Recognition of a Corchorus B3 domain protein by an antibody Fv

The target was a TF-B3 domain-containing protein from Corchorus, and the sequence used may represent just one of its domains. The binder was an antibody Fv.

Target sequence: MALCSKIIEHDDTGRYLTINQIYTEPFPSAAASGKLRVEDNNGIVWILSYRVKSGGTRVFSGDWPRFVQNYKVKAGNTIVIGMNGTGSTDHKIEVM

Starting design: VH: QVQLVQSGAEVKKPGASVKVSCKASGYTFTDYLIHWVRQAPGQGLEWMGWINPKRGNTNYTQMFQGRVTMTRDTSISTAYMEVSRLRSDDTAVYYCARGPLTPSSASILDVWGKGTTVTVSS VL: QSALTQPPSASGSPGQSVTISCTGTSSDIGDNNYISWYQQHPGKAPKLMIYEVSKRPSGVPDRFSGSKSGNTASLTVSGLQAEDEADYYCSSSVPNFTMVFGGGTKLTVL

A model of the two together, with the target as the first chain:
């Protein structure tokens, strides 16, 4: 189940990923900041630091720029963060 | 104590295959990647690939694609690496090493086996 | 794959400091790449000395230090001792979850 998604913009390919499209609250948790463990399709776990801005925008950092580099994420790709029904973490991340 | 114990030395002829084992102990086997690294006599370290023991998926360096197979048996905490169609230039010490599942730490190989010498000669 | 370039040899006298360089492209050694260093004595498996550019595992003396500037990582060994004579390899994680090693540097303690 997708919890948020974004069509990547150029500004997202640096240090920060900014997401406004949140499908389910609370996300990543009830806390306004923290760390989110996401598993990719290879079973590799990425640690995304996050904060929730006033207005509800989520800003992710931490491993994000390394994820971008590893998967060669570019403007026009879609990022989806959702529930991880079968993995070792509660959440998963996909690039489409 | 965390350790990786490898199988013994092998002598093979060109065209044969070799399968090296790497038994893990002292930690949860499925929580870490197992990497394989080889070193030809007098040469540097050459990364071959990894296996994720939980999922069984692998990632191989381009040079070994099609000739290497990495597998595991989680019931005995053992990883395996097999090289097929051996050539004399596959003569090397083959090491297993563990690394974290997090790519931000992927260049960390903190525990190594002692190595398995594979000699390929006619 | 991308190559990491190390000098083939380095030397120093006991008590001196030696710096070993490791140079790559911006995709091999950039802002988002972690660098590790391994020490290997003859006939032995490599040993992790530095990870995440500058961190030391437990048991590695503080005379081993690491840094990165631009596309060059550096290992500095201060207060050289005879047991520091070994081969040293840098490594970096690169795209698609692959890993590369530098060519190695033979450190001689004079």
């Amino acid at each position: 189940m997708a919890l948020c998604s974004k069509i990547i913009e150029h500004d997202d390919t640096g240090r920060y990923l900014t997401i406004n499209q949140i499908y389910t609250e609370p996300f990543p948790s009830a806390a306004a900041s923290g760390k989110l463990r996401v598993e990719d399709n290879n079973g590799i776990v990425w640690i995304l630091s996050y904060r929730v801005k006033s207005g509800g925008t989520r800003v992710f950092s931490g491993d994000w720029p390394r994820f971008v580099q590893n998967y060669k994420v570019k403007a026009g790709n879609t990022i989806v963060i959702g529930m991880n029904g079968t993995g070792s973490t509660d959440h998963k991340i996909e690039v489409m | 104590q965390v350790q990786l114990v490898q199988s013994g030395a092998e002598v093979k002829k060109p065209g044969a295959s070799v399968k090296v084992s790497c038994k893990a102990s002292g930690y949860t086997f499925t929580d870490y990647l197992i990497h394989w690294v080889r070193q030809a006599p007098g040469q540097g370290l050459e990364w071959m690939g990894w296996i994720n023991p939980k999922r069984g998926n692998t990632n191989y360096t381009q040079m070994f694609q099609g000739r290497v197979t990495m597998t595991r048996d989680t019931s005995i905490s053992t990883a395996y690496m097999e090289v097929s169609r051996l050539r004399s230039d596959d003569t090397a010490v083959y090491y297993c090493a563990r690394g974290p599942l997090t790519p931000s730490s992927a260049s960390i190989l903190d525990v190594w086996g002692k190595g398995t010498t594979v000699t390929v000669s006619s | 794959q991308s190559a990491l370039t190390q000098p083939p040899s380095a030397s120093g006298s006991p008590g001196q400091s030696v710096t070993i360089s490791c140079t790559g492209t911006s995709s091999d050694i950039g802002d988002n790449n972690y660098i590790s260093w391994y020490q290997q004595h003859p006939g032995k498996a490599p040993k992790l000395m530095i990870y995440e550019v500058s961190k030391r595992p437990s048991g590695v003396p503080d005379r081993f230090s690491g840094s990165k500037s631009g596309n060059t990582a550096s290992l500095t060994v201060s207060g050289l001792q005879a047991e520091d004579e070994a081969d040293y390899y840098c490594s970096s994680s690169v795209p698609n979850f692959t890993m590369v090693f530098g060519g190695g540097t033979k450190l001689t303690v004079l």

The prefixes H: and L: mark the binder's heavy and light chains, each numbered sequentially rather than by antibody convention. Residues without a prefix belong to the target. All structures and changes in binding came from computation, and none was measured.

The site spanned strand residues R37, E39, D40 and G43 to I47, loop residues N41, N42, D63 and S88, and a helical surface bearing P65, R66, Q69, N70 and Y71. At the start, the heavy chain mainly faced the strands and their connecting turn, and the light chain the helix. Each variant was made from the working design, the best one up to that point.

1. The predicted affinity of the L:Y34K variant, set against the starting design, came out far behind. This CDR-L1 tyrosine had packed against R66 and hydrogen-bonded to it, whereas the lysine variant could not be placed reliably on the target. Removing the ring and putting a positive charge near an arginine were both plausible causes. Tyrosine stayed.

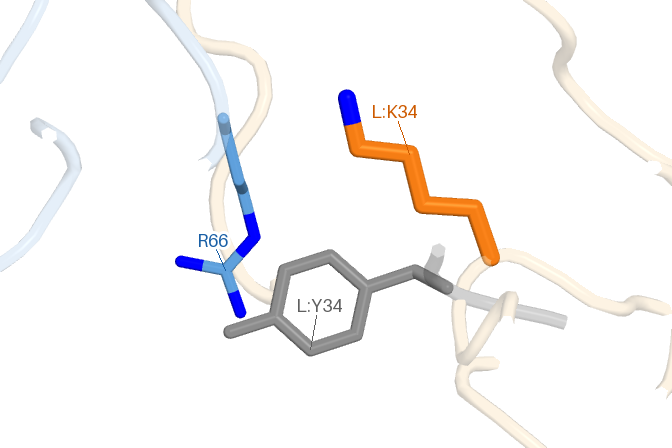
L:Y34K near R66, with the old side chain in gray, the new one in orange and target residues in blue. In every panel, a dashed line is a polar contact in that particular model; the text counts only contacts that most of the models share.

2. In the model, H:T102I and H:P103Y together appeared to leave the binder better at binding the target. In CDR-H3, isoleucine rested on V45 as threonine had. Proline had touched I44 and W46, while tyrosine lay against W46 and R66 and formed a backbone-to-backbone hydrogen bond with V45. Proline lacks an amide hydrogen, so replacing it may have eased pairing with the strand, although the credit could not be divided between the mutations. Both entered the working design.

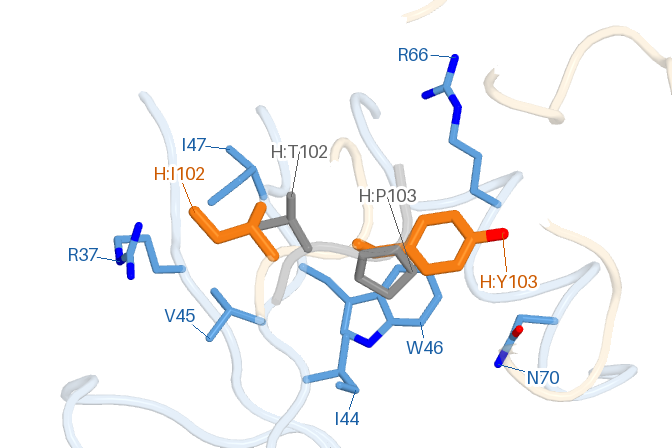
H:T102I and H:P103Y with nearby residues including V45, W46 and R66.

3. Checked in silico, H:Y103F looked neutral for binding. Phenylalanine kept the backbone bond to V45 and the packing against W46 and R66, suggesting that the hydroxyl contributed little. Tyrosine was retained.

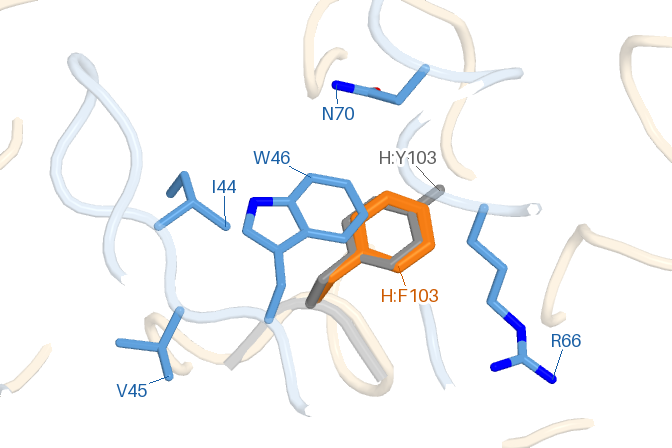
H:Y103F beside V45, W46 and R66.

4. The computed affinity of the L:N33T variant came out about even with the working design. Neither residue at this CDR-L1 position made lasting contact with the target, which probably explained the indifference. The mutation was not kept.

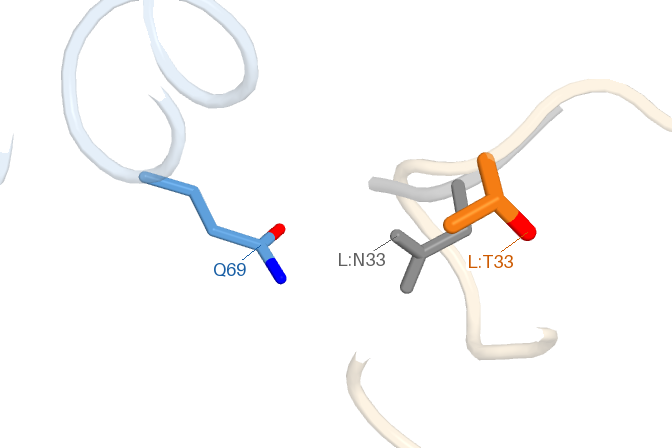
L:N33T with Q69 nearby.

5. In the model, H:L101I left binding no better or worse. Both CDR-H3 residues paired with V45 through the backbone, and isoleucine also packed against it. A main-chain bond can survive a change of side chain, and the added packing apparently counted for little. Leucine remained.

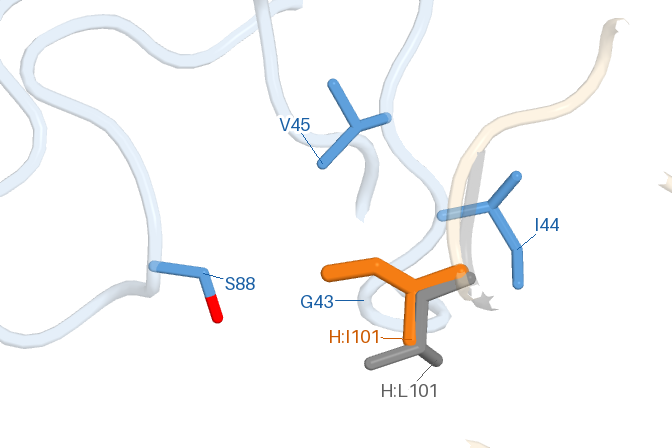
H:L101I near G43, I44 and V45.

6. Evaluated computationally, L:S26W made no appreciable difference to binding and was set aside. Neither serine nor tryptophan engaged the target from this part of CDR-L1, so the large ring seemingly had nothing to cover.

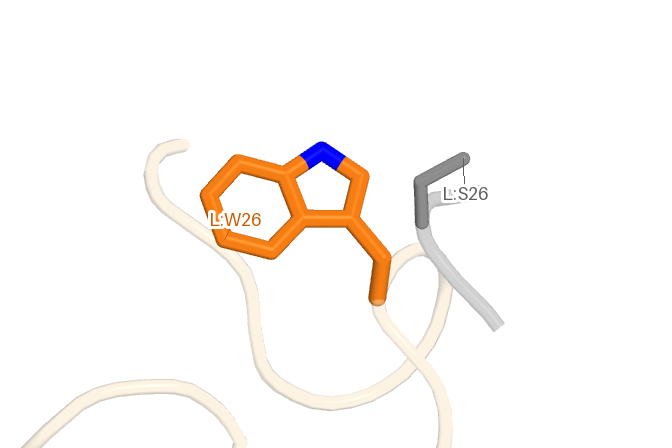
L:S26W, with no target residue close enough to be drawn.

7. The predicted affinity of the H:Y103E variant fell behind that of the working design. Glutamate preserved the V45 backbone bond, touched I44, W46 and R66, and even formed a salt bridge with R66. The ion pair presumably failed to repay the loss of the ring and the cost of stripping water from a carboxylate beside nonpolar groups. Tyrosine stayed.

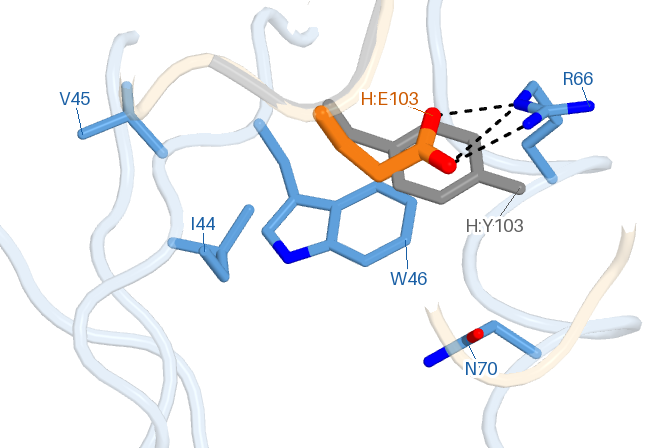
H:Y103E among I44, V45, W46 and R66.

8. In the model, H:P100I left the binder far worse at binding. The proline had no persistent contact with the target, yet the variant yielded no dependable bound structure. Contacts did not explain this, but proline restricts the backbone and may have held CDR-H3 in shape. It was retained.

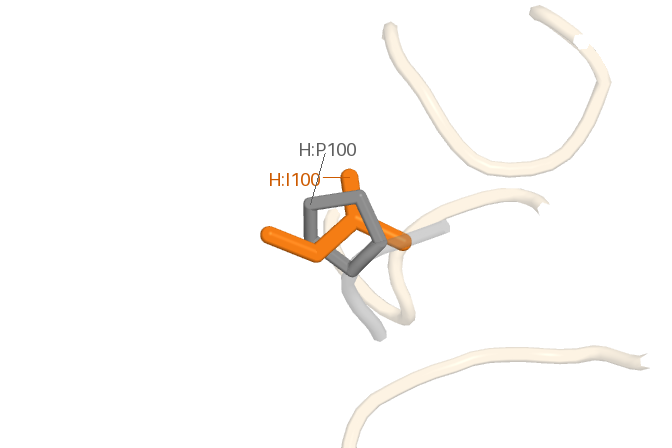
H:P100I, with no target residue within drawing range.

9. Checked in silico, H:A106I looked like a large improvement in binding. Alanine had made no regular contact from CDR-H3, whereas isoleucine grazed I44. Meanwhile, H:Y103 gained packing against I44, and L:F97 against N42. The direct contact was small for such an effect, so the larger side chain may have helped settle the surrounding loops around I44. The mutation joined the working design.

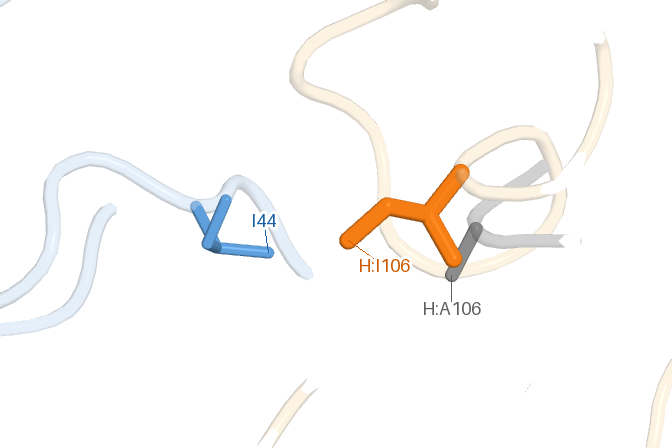
H:A106I beside I44.

10. The computed affinity of the variant combining H:N57E and L:Y34E came out far behind. In CDR-H2, the hydrogen bond from H:N57 to the N42 backbone gave way to glancing contact with N41 and N42. L:Y34, which by now hydrogen-bonded to D63 as well as R66, became a glutamate with no stable contact. H:Y103 also lost I44, and L:N32 lost R66 and Q69. Either mutation could have been responsible, and neither was kept.

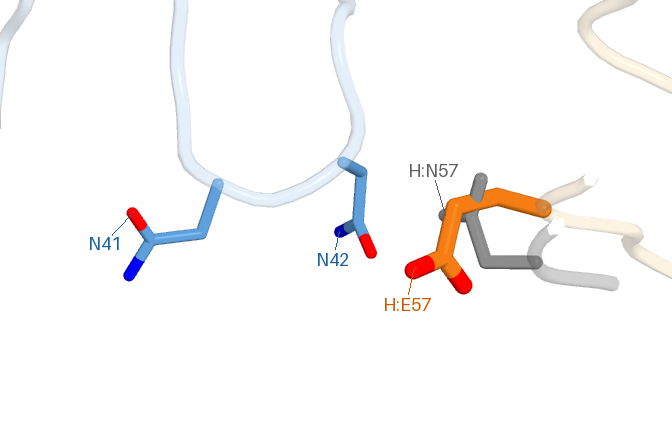
H:N57E near N41 and N42.

11. In the model, H:R55H appeared to weaken binding. The CDR-H2 arginine had formed a salt bridge with E39 and packed against G43, but histidine only brushed them, probably because it is shorter and mostly uncharged. H:N57 shifted its hydrogen bond from the backbone of N42 to that of N41, while H:Y103 lost its packing on I44 and L:N32 its packing on R66. Arginine stayed.

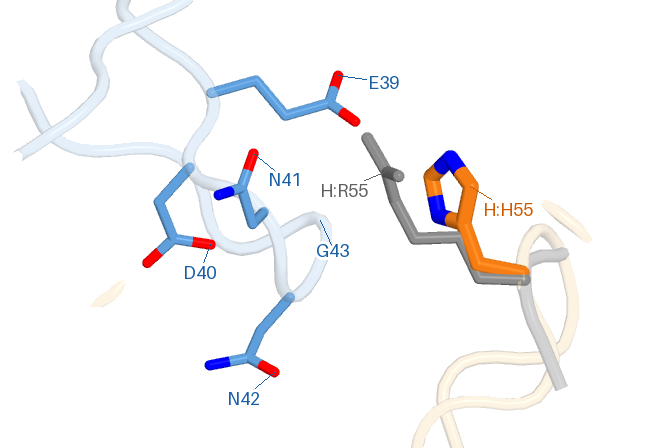
H:R55H beside E39, N41, N42 and G43.

12. Evaluated computationally, L:D31H with L:N96P left binding about unchanged. In CDR-L1, a faint contact with R66 disappeared. In CDR-L3, the backbone hydrogen bond from L:N96 to N70 gave way to a light touch by proline. L:N32 also lost R66 and Q69. These contacts may have been dispensable, or their loss offset in ways that were not apparent. The pair was not adopted.

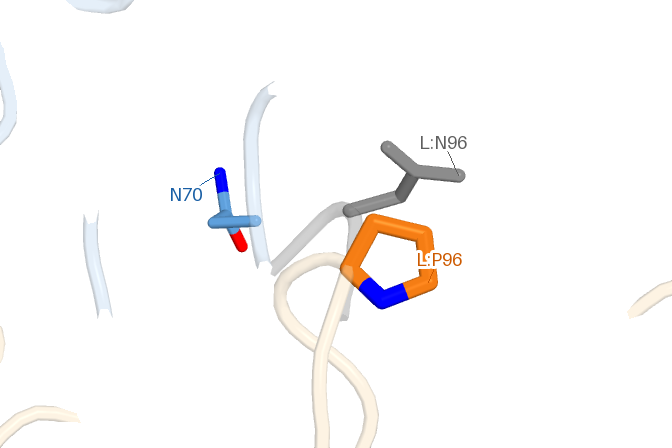
L:N96P beside N70.

13. The predicted affinity of the variant carrying H:N57D and L:Y34N came out far behind. No trustworthy complex emerged to show what replaced the original bonds to N42, D63 and R66. Aspartate matches asparagine in size but lacks its hydrogen-donating amide, and asparagine lacks tyrosine's reach and ring. Either deficit might have mattered, and both mutations were discarded.

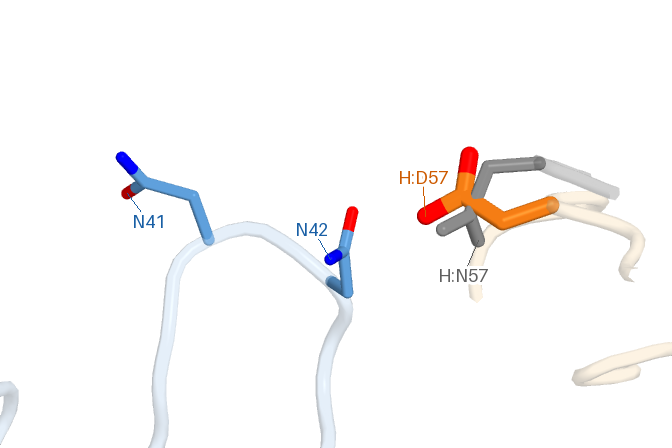
H:N57D near N41 and N42.

14. In the model, H:N57L alone left the binder far worse at binding. Leucine packed against N42 but could not hydrogen-bond to its backbone. This isolated the position and suggested a need for asparagine's hydrogen donor, which the acidic replacements had also lacked. Asparagine was retained.

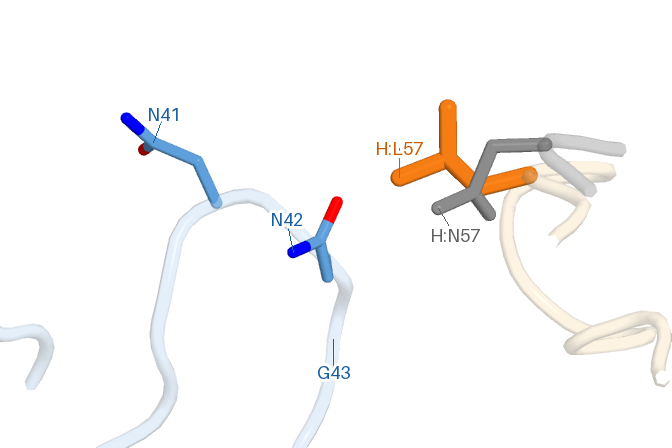
H:N57L near N41, N42 and G43.

15. Checked in silico, H:S107H looked like an improvement in binding. Neither residue at this CDR-H3 position held contact with the target. However, neighboring H:I106 now packed properly against I44, while H:Y103 gave up that contact. The benefit was presumably indirect, perhaps through an adjustment of the loop. Histidine entered the working design.

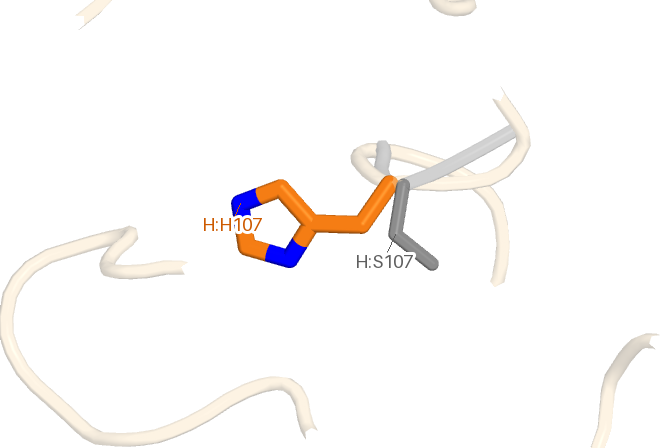
H:S107H, with no target residue near enough to be shown.

16. The computed affinity of the variant combining L:Y34E and L:F97N came out behind. Glutamate only skimmed R66, losing tyrosine's hydrogen bonds. In CDR-L3, phenylalanine had packed against N42, I44, W46, N70 and Y71. Asparagine still packed against I44 and Y71, kept the backbone bond to N70 and added hydrogen bonds to N70 and Y71. H:Y103 gained I44 and N70, H:L33 lost I44, and L:P95 moved from Q69 to N70. The new contacts apparently did not make up for the missing rings, though the separate costs were unknown. Neither mutation was kept.

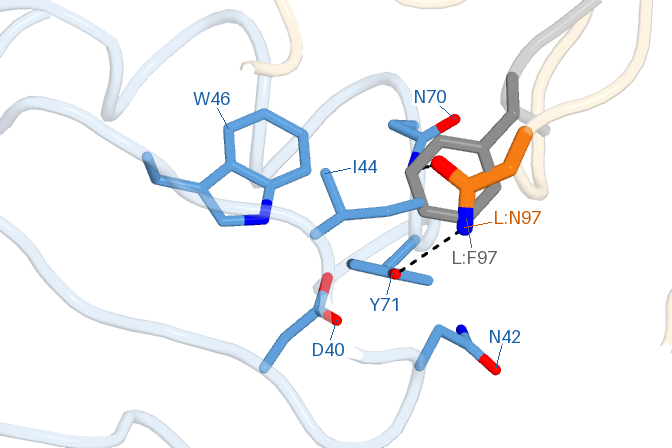
L:F97N among N42, I44, W46, N70 and Y71.

17. In the model, H:I102T with H:Y103Q appeared to weaken binding. Isoleucine had lightly touched R37, V45 and I47, whereas threonine packed against I47. Glutamine kept tyrosine's contacts, adding packing on I44 and a hydrogen bond to R66. As with glutamate, a polar bond seemed a poor exchange for the ring, although the threonine may have shared the blame. The pair was rejected.

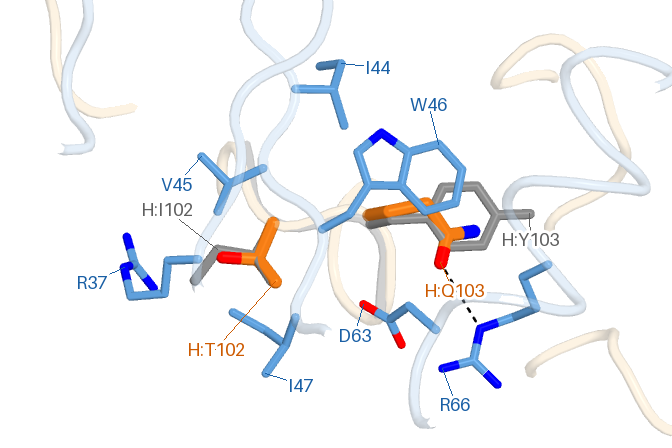
H:I102T and H:Y103Q with nearby residues including V45, W46, I47 and R66.

The best design overall was that of variant 15, carrying H:T102I, H:P103Y, H:A106I and H:S107H. It was predicted to bind far better than the starting design, with a confidently modelled interface.

Final design: VH: QVQLVQSGAEVKKPGASVKVSCKASGYTFTDYLIHWVRQAPGQGLEWMGWINPKRGNTNYTQMFQGRVTMTRDTSISTAYMEVSRLRSDDTAVYYCARGPLIYSSIHILDVWGKGTTVTVSS VL: QSALTQPPSASGSPGQSVTISCTGTSSDIGDNNYISWYQQHPGKAPKLMIYEVSKRPSGVPDRFSGSKSGNTASLTVSGLQAEDEADYYCSSSVPNFTMVFGGGTKLTVL

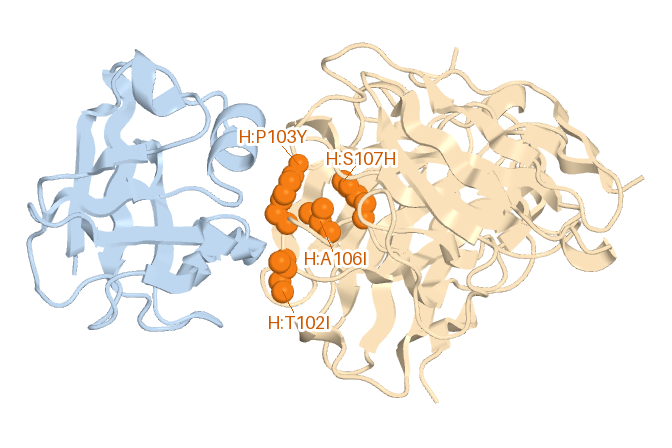
The final complex, with the target in pale blue, the binder in pale orange and side chains that differ from the start as orange spheres.

Against this target, the predictions favored nonpolar cover for I44 and W46, supported by specific polar bonds. That meant isoleucine at H:106 against I44, alongside H:L33 and H:W50, and tyrosine or phenylalanine at H:103 against W46 and R66. The backbones of H:101 and H:103 paired with V45. L:F97 bridged strand and helix, although its contribution was never tested alone. The favored polar partners were arginine at H:55 for E39, asparagine at H:57 for the N42 backbone, and tyrosine at L:34 for D63 and R66. Within CDR-H3, proline at H:100 and histidine at H:107 were preferred despite making no steady contact.

The predictions argued against trading the interface rings for charged or small polar side chains, even where a new bond to R66 formed. They also disfavored losing the hydrogen donor at H:57, the long cation at H:55 or the proline at H:100, and showed no gain from the mutations tried at the noncontacting positions L:26 and L:33.